# A nanobody across the helix and strands of a DUF6894 domain

The surface covered by this nanobody had a helix on one side and strands with their adjoining loops on the other. Nonpolar side chains lay between them, with arginines and acidic residues around the rim. It belonged to a DUF6894 domain-containing protein from Sphingomonadales.

Target sequence: MPHFHFHVSNGTGETRDEEGVDLPDLDAAHARALSGIRSILREELGRGVLDFGGMIRITDPQGRLVREVPFDSAVEVRRSGRPR

Starting nanobody: QLQLVESGGGLVQAGGSLRLSCTASGRIAFMGWFRQGPGKEREFVASILVALGIIYYADSVKGRFTISRDNAKNTLYLQMNSLKSEDTAVYYCAKLNSNSLNPENYANSGDNVWGKGTRVTVSS

Modelled complex:
């Protein structure tokens, strides 16, 4: 299985994924990144904050960038249907 | 209210091993271990970003300590091997602020929730 690293960053700094994880393909890695972002945002939402300034950089074992996943790409914010 | 309960501390000879546990009363996205030795400031030991499995260790414990967790039990573990006298400290489990990705700022966040600590004493 391919090996991927998930480096998380925002305005406060970066958390590097030194160990990485084996996943079947890039689609699986992207799905894992989206899940991770949503978990982070869920925690923040519990405190009344949504901060979309973060990003996950998915790299290979040599550190080459494979995909960037911005936090705002993991959710859709809708305003339609708001009662008036 | 979220509660964190540490266990597993004790007296051990240098070169020995201990396994610390931290049981949380609810789901936590960011968790970590910190320690405060005699006359020292509280310092970062290890952390895990649960959803991604991202693990980070302080340089002083890298290769000797292993963080892990059991999702079914909401339990965080710290396996401590090759213990040294300088590892003597009160070890704290914490829920970390998700907006702080800088390990140096983890202990200073006002939003962290701390356990009561478990004492580890490494003799000789």

Residues are numbered sequentially along each chain, without an antibody scheme. In the starting model, binder Ala29 in the CDR1 loop rested against target Glu43. In CDR2, Leu49 touched target Ile40, while Leu52 and Ile54 met target Phe6. In CDR3, Lys95 formed a salt bridge with target Glu43, and Leu101 lay against the target's strand-loop-strand segment from Val8 to Thr15.

Each mutant was made from, and compared with, the best design so far, called the reference. Every structure, gain, loss and neutral result here was a computational estimate, not a measurement.

## The loops over the helix and strands

Introducing p.Leu49Gly + p.Ser98Leu was predicted to lower binding. Binder Leu49 had leaned on target Ile40, which Ser98 only grazed, and the mutant could not be placed reliably. Glycine may have left a gap, or the new leucine may have crowded the helix.

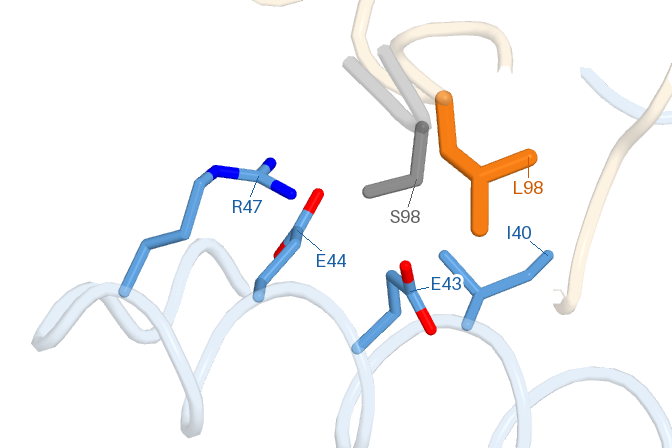
The p.Ser98Leu change overlaid on the earlier pose, with the old side chain gray, the new one orange, and target Ile40, Glu43, Glu44 and Arg47 blue. Each close-up shows one of several predicted models, with close polar atoms joined by dashes; a bond that most other predictions lack is treated as absent in the text.

Next came p.Leu101His. Predicted verdict: a loss. Binder Leu101 had nestled against target Val8 to Asn10 and Gly13 to Thr15, with backbone hydrogen bonds to Thr12 and Thr15. No dependable complex emerged with histidine, whose flat, polar ring probably suited that niche less well.

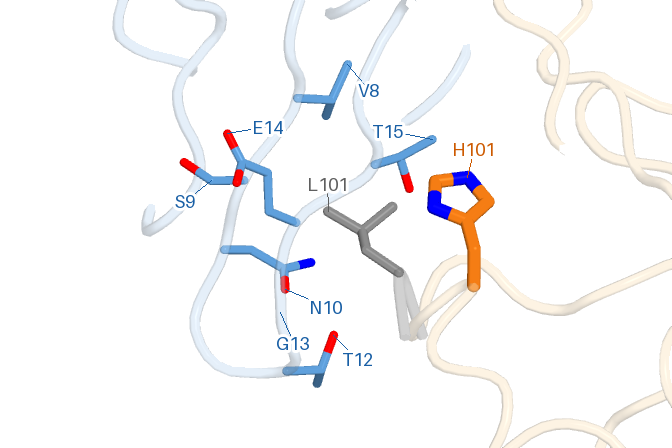
The p.Leu101His change overlaid on the earlier pose, near target Val8, Asn10 and Thr15.

Judged against the reference, p.Ile54Tyr + p.Lys95Tyr diminished modelled binding. Binder Ile54 had touched target Phe6 and Asp17, and binder Lys95 had paired with target Glu43. The new arrangement was uncertain, but tyrosine cannot replace a salt bridge, and either ring might have been too bulky.

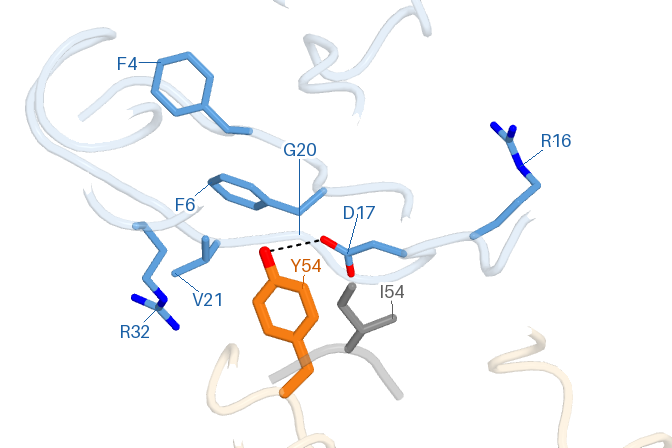
The p.Ile54Tyr change near target Phe4, Phe6, Asp17 and Arg32.

Introducing p.Gly53Asn + p.Leu101Pro left predicted binding about the same, so the reference stayed. Binder Asn53 brushed target Asp17, Glu19 and Arg32. Proline kept contact with target Gly13 and Glu14 and the backbone bond to Thr15, but lost Val8 to Asn10 and the Thr12 bond. Meanwhile, binder Arg27 gained a salt bridge to target Glu43, so gains and losses may have balanced.

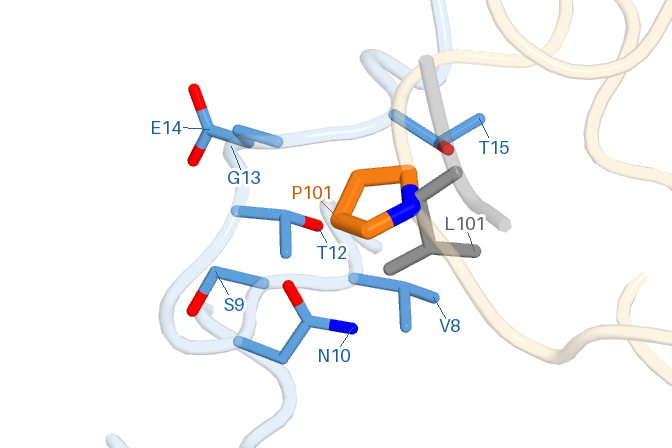
The p.Leu101Pro change beside target Val8, Gly13, Glu14 and Thr15.

For p.Ser98Asn + p.Leu101Ser, the computed verdict was a loss. Binder Ser98 had only skimmed the target, whereas Leu101 had been closely engaged. Shrinking the leucine seemed the likelier cause, although a paired change with no trustworthy structure could not establish that.

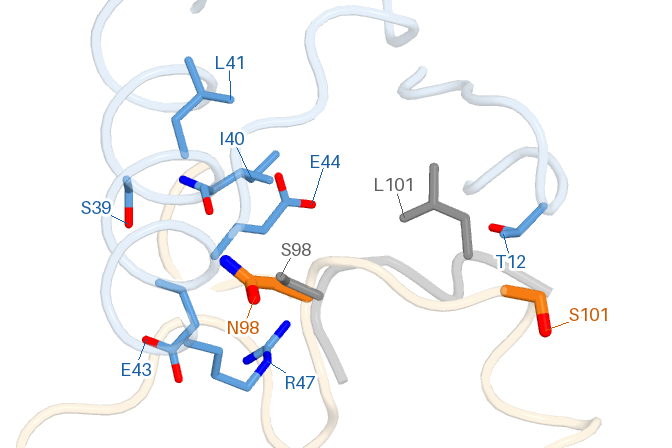
The p.Ser98Asn + p.Leu101Ser changes overlaid on the earlier pose, near target Thr12, Ile40, Glu44 and Arg47.

Compared with the reference, p.Leu49Glu + p.Leu101Ser weakened predicted binding. Both binder leucines had supplied nonpolar contact, and without them the nanobody found no convincing placement. A charge beside target Ile40 could have been costly, as could a small hydroxyl side chain near target Val8.

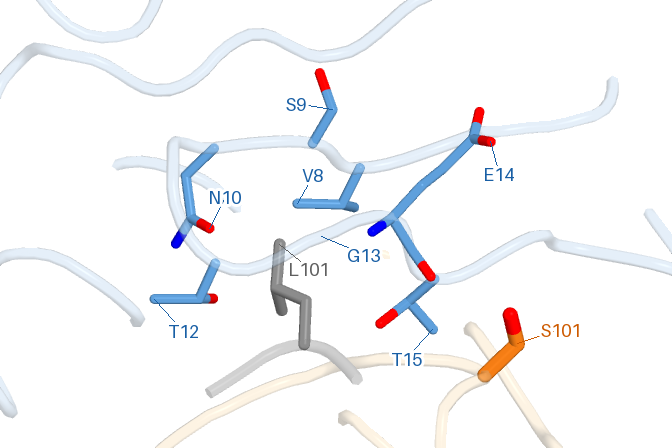
The p.Leu101Ser change overlaid on the earlier pose, beside target Val8, Ser9 and Glu14.

Introducing p.Gly53Asn alone raised predicted binding, and this mutant became the reference. Binder Gly53 had grazed only target Arg32, while asparagine also brushed Asp17 and Glu19. Binder Leu52 lost contact with target Ile56, and binder Ile54 with target Phe6, so the contacts did not readily explain the gain. The result did suggest that Pro101 had offset this benefit earlier.

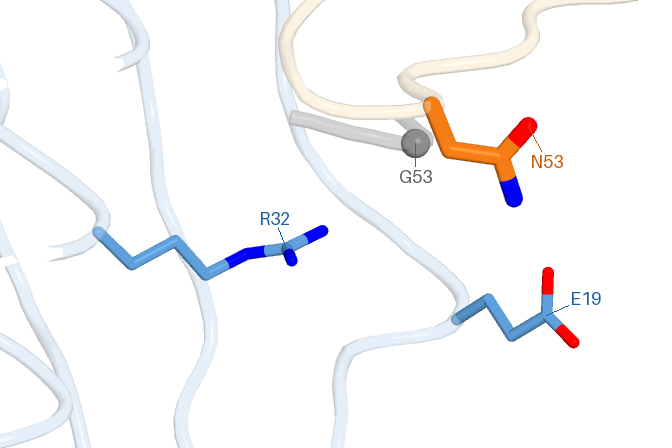
The p.Gly53Asn change beside target Glu19 and Arg32.

## CDR3 against the target's strands

The next mutant carried p.Leu101Gln. Predicted verdict: a large loss. Binder Leu101 had still been seated against target Val8 to Asn10, Gly13 and Glu14, but glutamine gave no reliable complex. Because the two side chains are similar in size, the polar amide or the loss of leucine's branched shape was probably responsible.

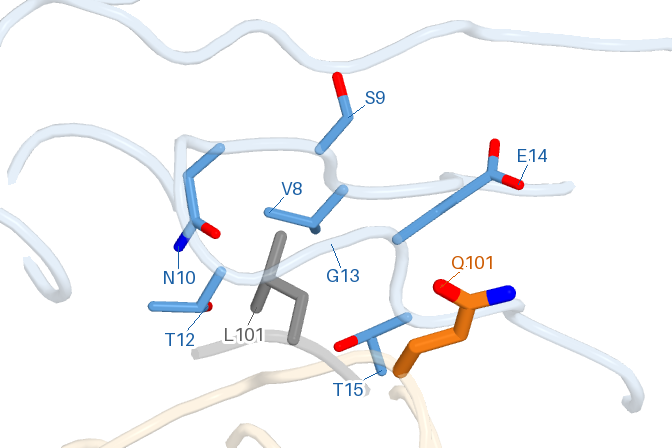
The p.Leu101Gln change among target Val8, Asn10, Gly13 and Glu14.

Against the reference, p.Leu101Ser reduced computed binding. Serine was now the only change, and the nanobody's position was again unresolved. It presumably could not fill the space that leucine had occupied beside target Val8.

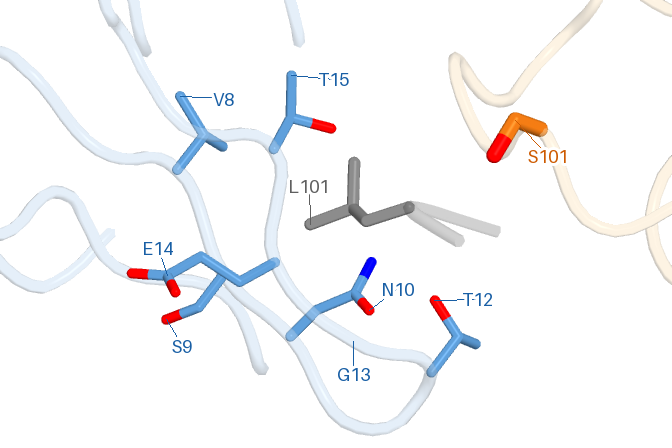
The p.Leu101Ser change overlaid on the earlier pose, near target Val8, Thr12 and Thr15.

Introducing p.Leu101Thr + p.Asn102Thr was predicted to lower binding sharply. Binder Asn102 had made only glancing contact with target Thr12, so suspicion fell mainly on the shorter, more polar residue at binder position 101. Neither change was isolated, however, and the modelled complex was too uncertain to interpret.

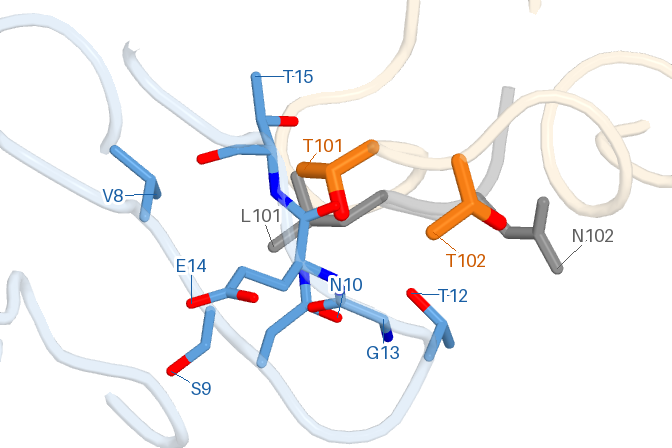
The p.Leu101Thr + p.Asn102Thr changes beside target Val8, Thr12 and Glu14.

For p.Ser100Asn + p.Leu101Ile, the predicted verdict was neutral, and neither change was kept. Binder Ile101 reproduced leucine's contacts, including the backbone bonds to target Thr12 and Thr15. Binder Asn100 merely grazed Thr12, as serine had, and binder Ile54 regained target Phe6. The niche apparently accepted another branched hydrocarbon of the same size.

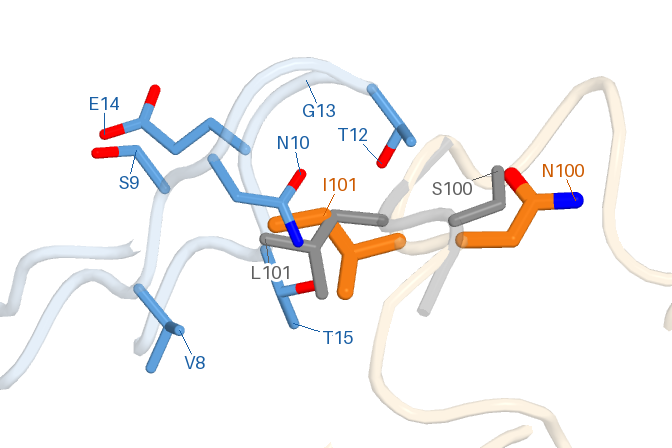
The p.Ser100Asn + p.Leu101Ile changes near target Val8, Thr12 and Thr15.

## CDR2 and CDR1 along the helix

Judged against the reference, p.Leu49Phe + p.Ile55Lys greatly improved predicted binding, and both changes were carried forward. Where binder Leu49 had reached only target Ile40, phenylalanine also covered Val8 and Gly36, spanning strand and helix. Binder Lys55 lightly touched target Glu19, whereas isoleucine had lacked a steady partner. Binder Ala29 also gained a backbone hydrogen bond to target Glu43, and binder Asn99 a hydrogen bond to target Arg47. A helical glycine leaves room for a ring, making better filling a plausible explanation, but lysine's charge may have contributed too.

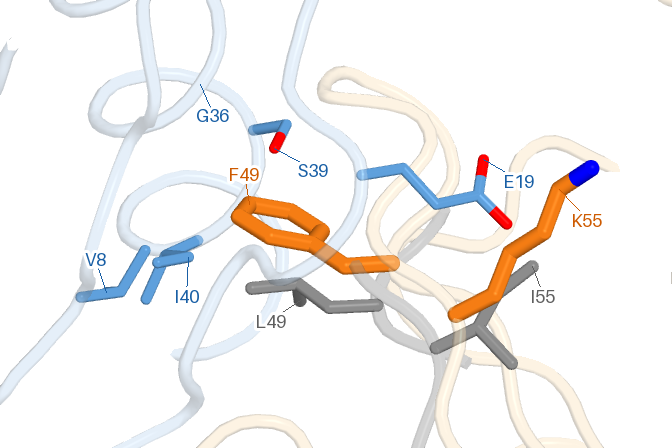
The p.Leu49Phe + p.Ile55Lys changes with target Val8, Glu19, Gly36, Ser39 and Ile40.

Introducing p.Ala29Asp + p.Leu101Gly lowered modelled binding. Binder Asp29 exchanged alanine's contacts with target Glu43 for a hydrogen bond to Ser39 and a salt bridge to Arg42, but brought its negative charge near Glu43. Binder Gly101 kept only the backbone bond to target Thr15. A new salt bridge from binder Lys55 to target Glu19 evidently did not compensate.

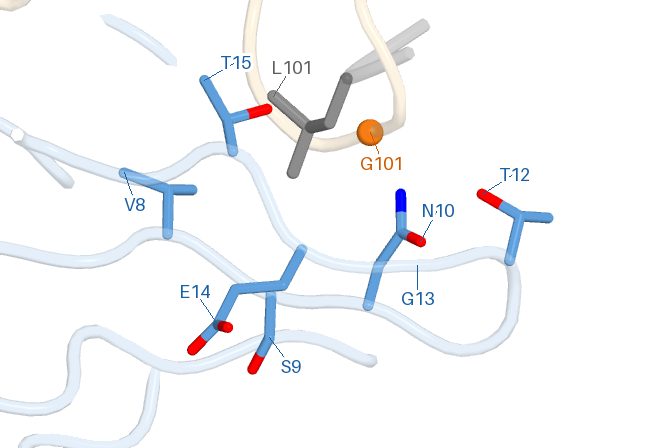
The p.Leu101Gly change beside target Val8, Asn10 and Thr15.

Then came p.Arg27Trp + p.Lys55His. Computed verdict: a loss. Binder Trp27 removed a positive charge near target Arg42 and lay against Ser39, Arg42 and Glu43, while binder His55 hydrogen-bonded to target Glu19. Those contacts looked favorable, but the hydrogen bonds from binder Ala29 and Asn99 to the helix disappeared, perhaps outweighing them.

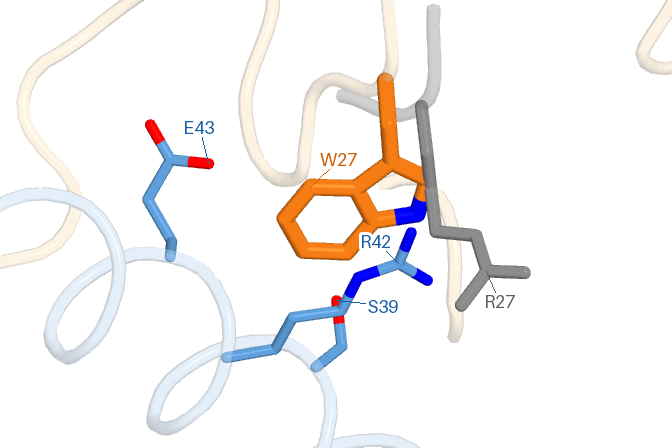
The p.Arg27Trp change beside target Ser39, Arg42 and Glu43.

Relative to the reference, p.Ala29Asp alone diminished predicted binding. Aspartate again bonded to target Ser39 and Arg42, at the expense of alanine's contact and backbone bond with target Glu43. Binder Asn99 also lost its bond to target Arg47. The new polar pairings may not have repaid those losses and the cost of drawing a charge out of water.

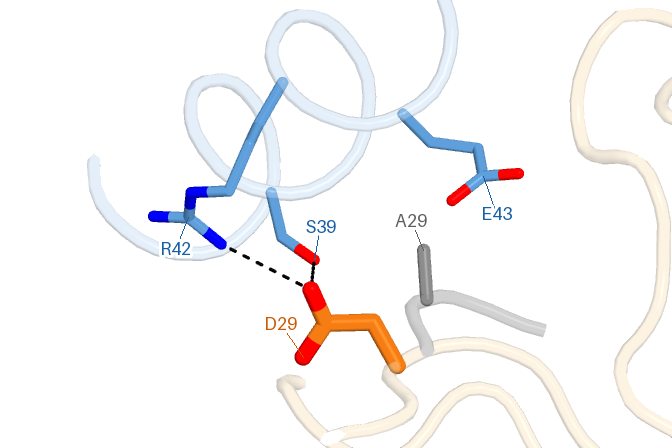
The p.Ala29Asp change with target Ser39, Arg42 and Glu43.

Introducing p.Ala29Asp + p.Ser98Ile raised predicted binding and gave a new reference. Binder Asp29 made the same bonds to target Ser39 and Arg42, despite nearby Glu43. Binder Ile98 replaced serine's faint helix contacts with a backbone hydrogen bond to target Arg47, and binder Ser100 gained one to the backbone of target Thr12. Since aspartate alone had fared worse, isoleucine made the difference in this pairing, possibly because its branched side chain favored a useful loop shape.

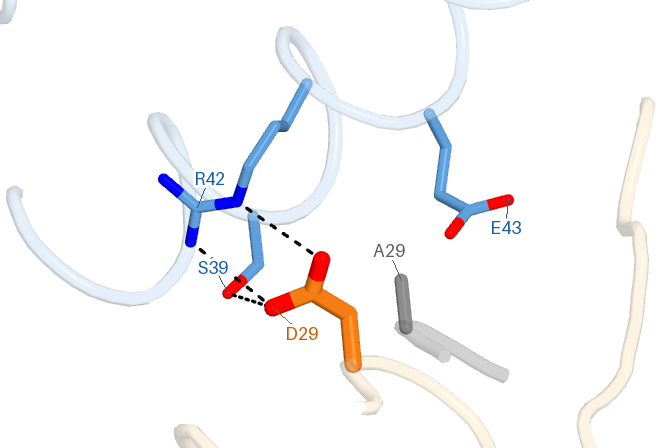
The p.Ala29Asp change near target Ser39, Arg42 and Glu43.

## CDR2 and CDR3 across the site

For p.Ala51Val + p.Leu101Ser, the modelled verdict was a loss. Binder Val51 pressed against target Ser35 and Gly36, which alanine had only skimmed, but neighboring binder Leu52 lost its backbone bond to target Arg32. Binder Ser101 traded leucine's broad contacts for hydrogen bonds to target Asn10 and Asp51. As before, serine seemed a poor substitute, and valine's own effect remained unknown.

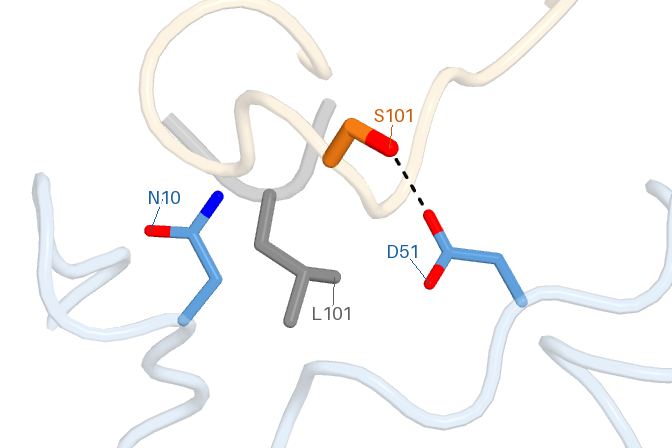
The p.Leu101Ser change with target Asn10 and Asp51, the old binder overlaid on the new pose.

Judged against the reference, p.Asn97Pro greatly diminished predicted binding. Binder Asn97 had only brushed target Glu43 and Arg47, and proline made no lasting contact. Next door, however, binder Ile98 lost its backbone bond to Arg47. Proline restricts backbone geometry, so it may have bent the loop away from a favorable shape.

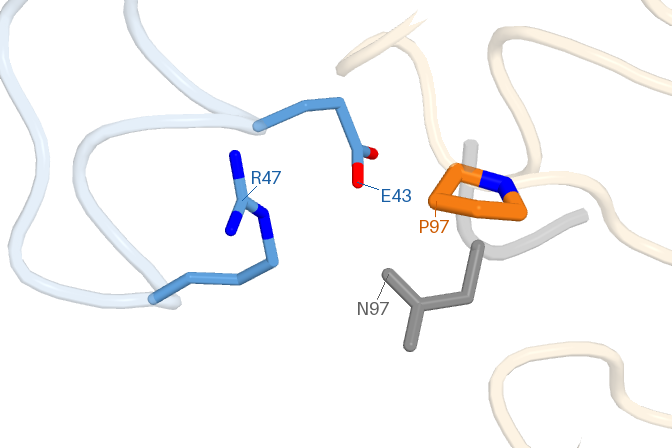
The p.Asn97Pro change near target Glu43 and Arg47.

Introducing p.Ile54His + p.Leu101Asn lowered computed binding steeply. Binder His54 kept contact with target Asp17, lost Thr15 and hydrogen-bonded to the backbone of Phe6. Binder Asn101 hardly reached target Asn10 and Thr15, having lost leucine's snug fit and backbone bonds. That matched the poor showing of other polar residues there, although histidine may have shared the blame.

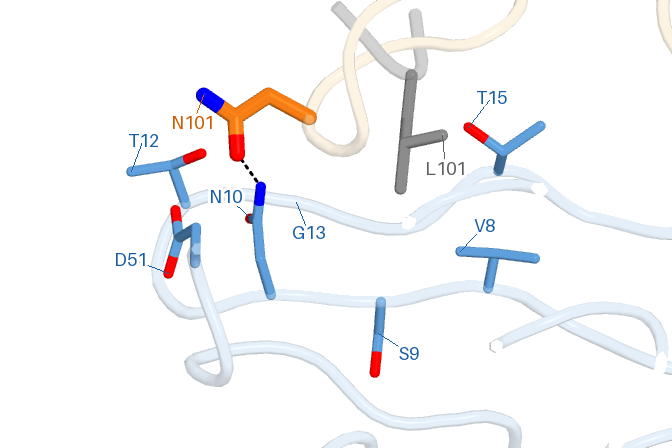
The p.Leu101Asn change near target Val8, Asn10, Thr15 and Asp51.

## The whole interface

The best design carried p.Ala29Asp + p.Leu49Phe + p.Gly53Asn + p.Ile55Lys + p.Ser98Ile. It was predicted to bind far better than the starting nanobody, and its interface was modelled with confidence.

Final sequence: QLQLVESGGGLVQAGGSLRLSCTASGRIDFMGWFRQGPGKEREFVASIFVALNIKYYADSVKGRFTISRDNAKNTLYLQMNSLKSEDTAVYYCAKLNINSLNPENYANSGDNVWGKGTRVTVSS

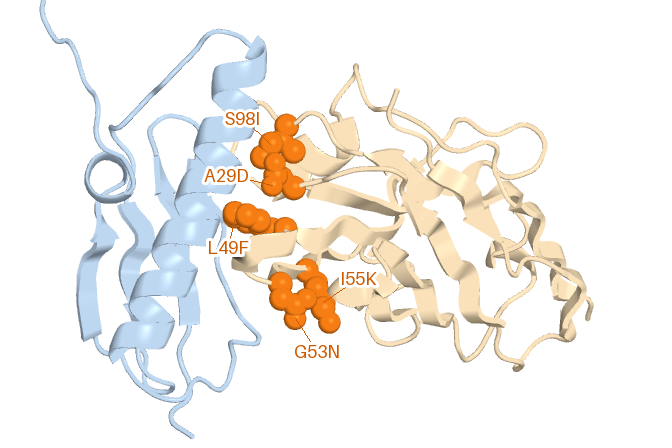
The final complex, with the target pale blue, the binder pale orange and side chains that differ from the start as orange spheres.

Most consistently, the predictions favored a branched hydrocarbon at binder position 101, leucine or isoleucine, with backbone bonds to target Thr12 and Thr15. In CDR2 they favored Asn53, and aromatic Phe49 over target Gly36 and Ile40 together with Lys55 near target Glu19. Along the helix, they favored binder Asp29 only when accompanied by Ile98. Nonpolar binder Leu52 and Ile54 and positively charged Lys95 also carried the interface, though none was changed alone.

The predictions argued against small or polar residues at binder position 101 and proline at 97. Glycine or glutamate at 49 and tyrosines at 54 and 95 were also disfavored, though only tried in paired changes. Overall, the models favored filled nonpolar space and intact backbone hydrogen bonds, and an added salt bridge did not guarantee a gain.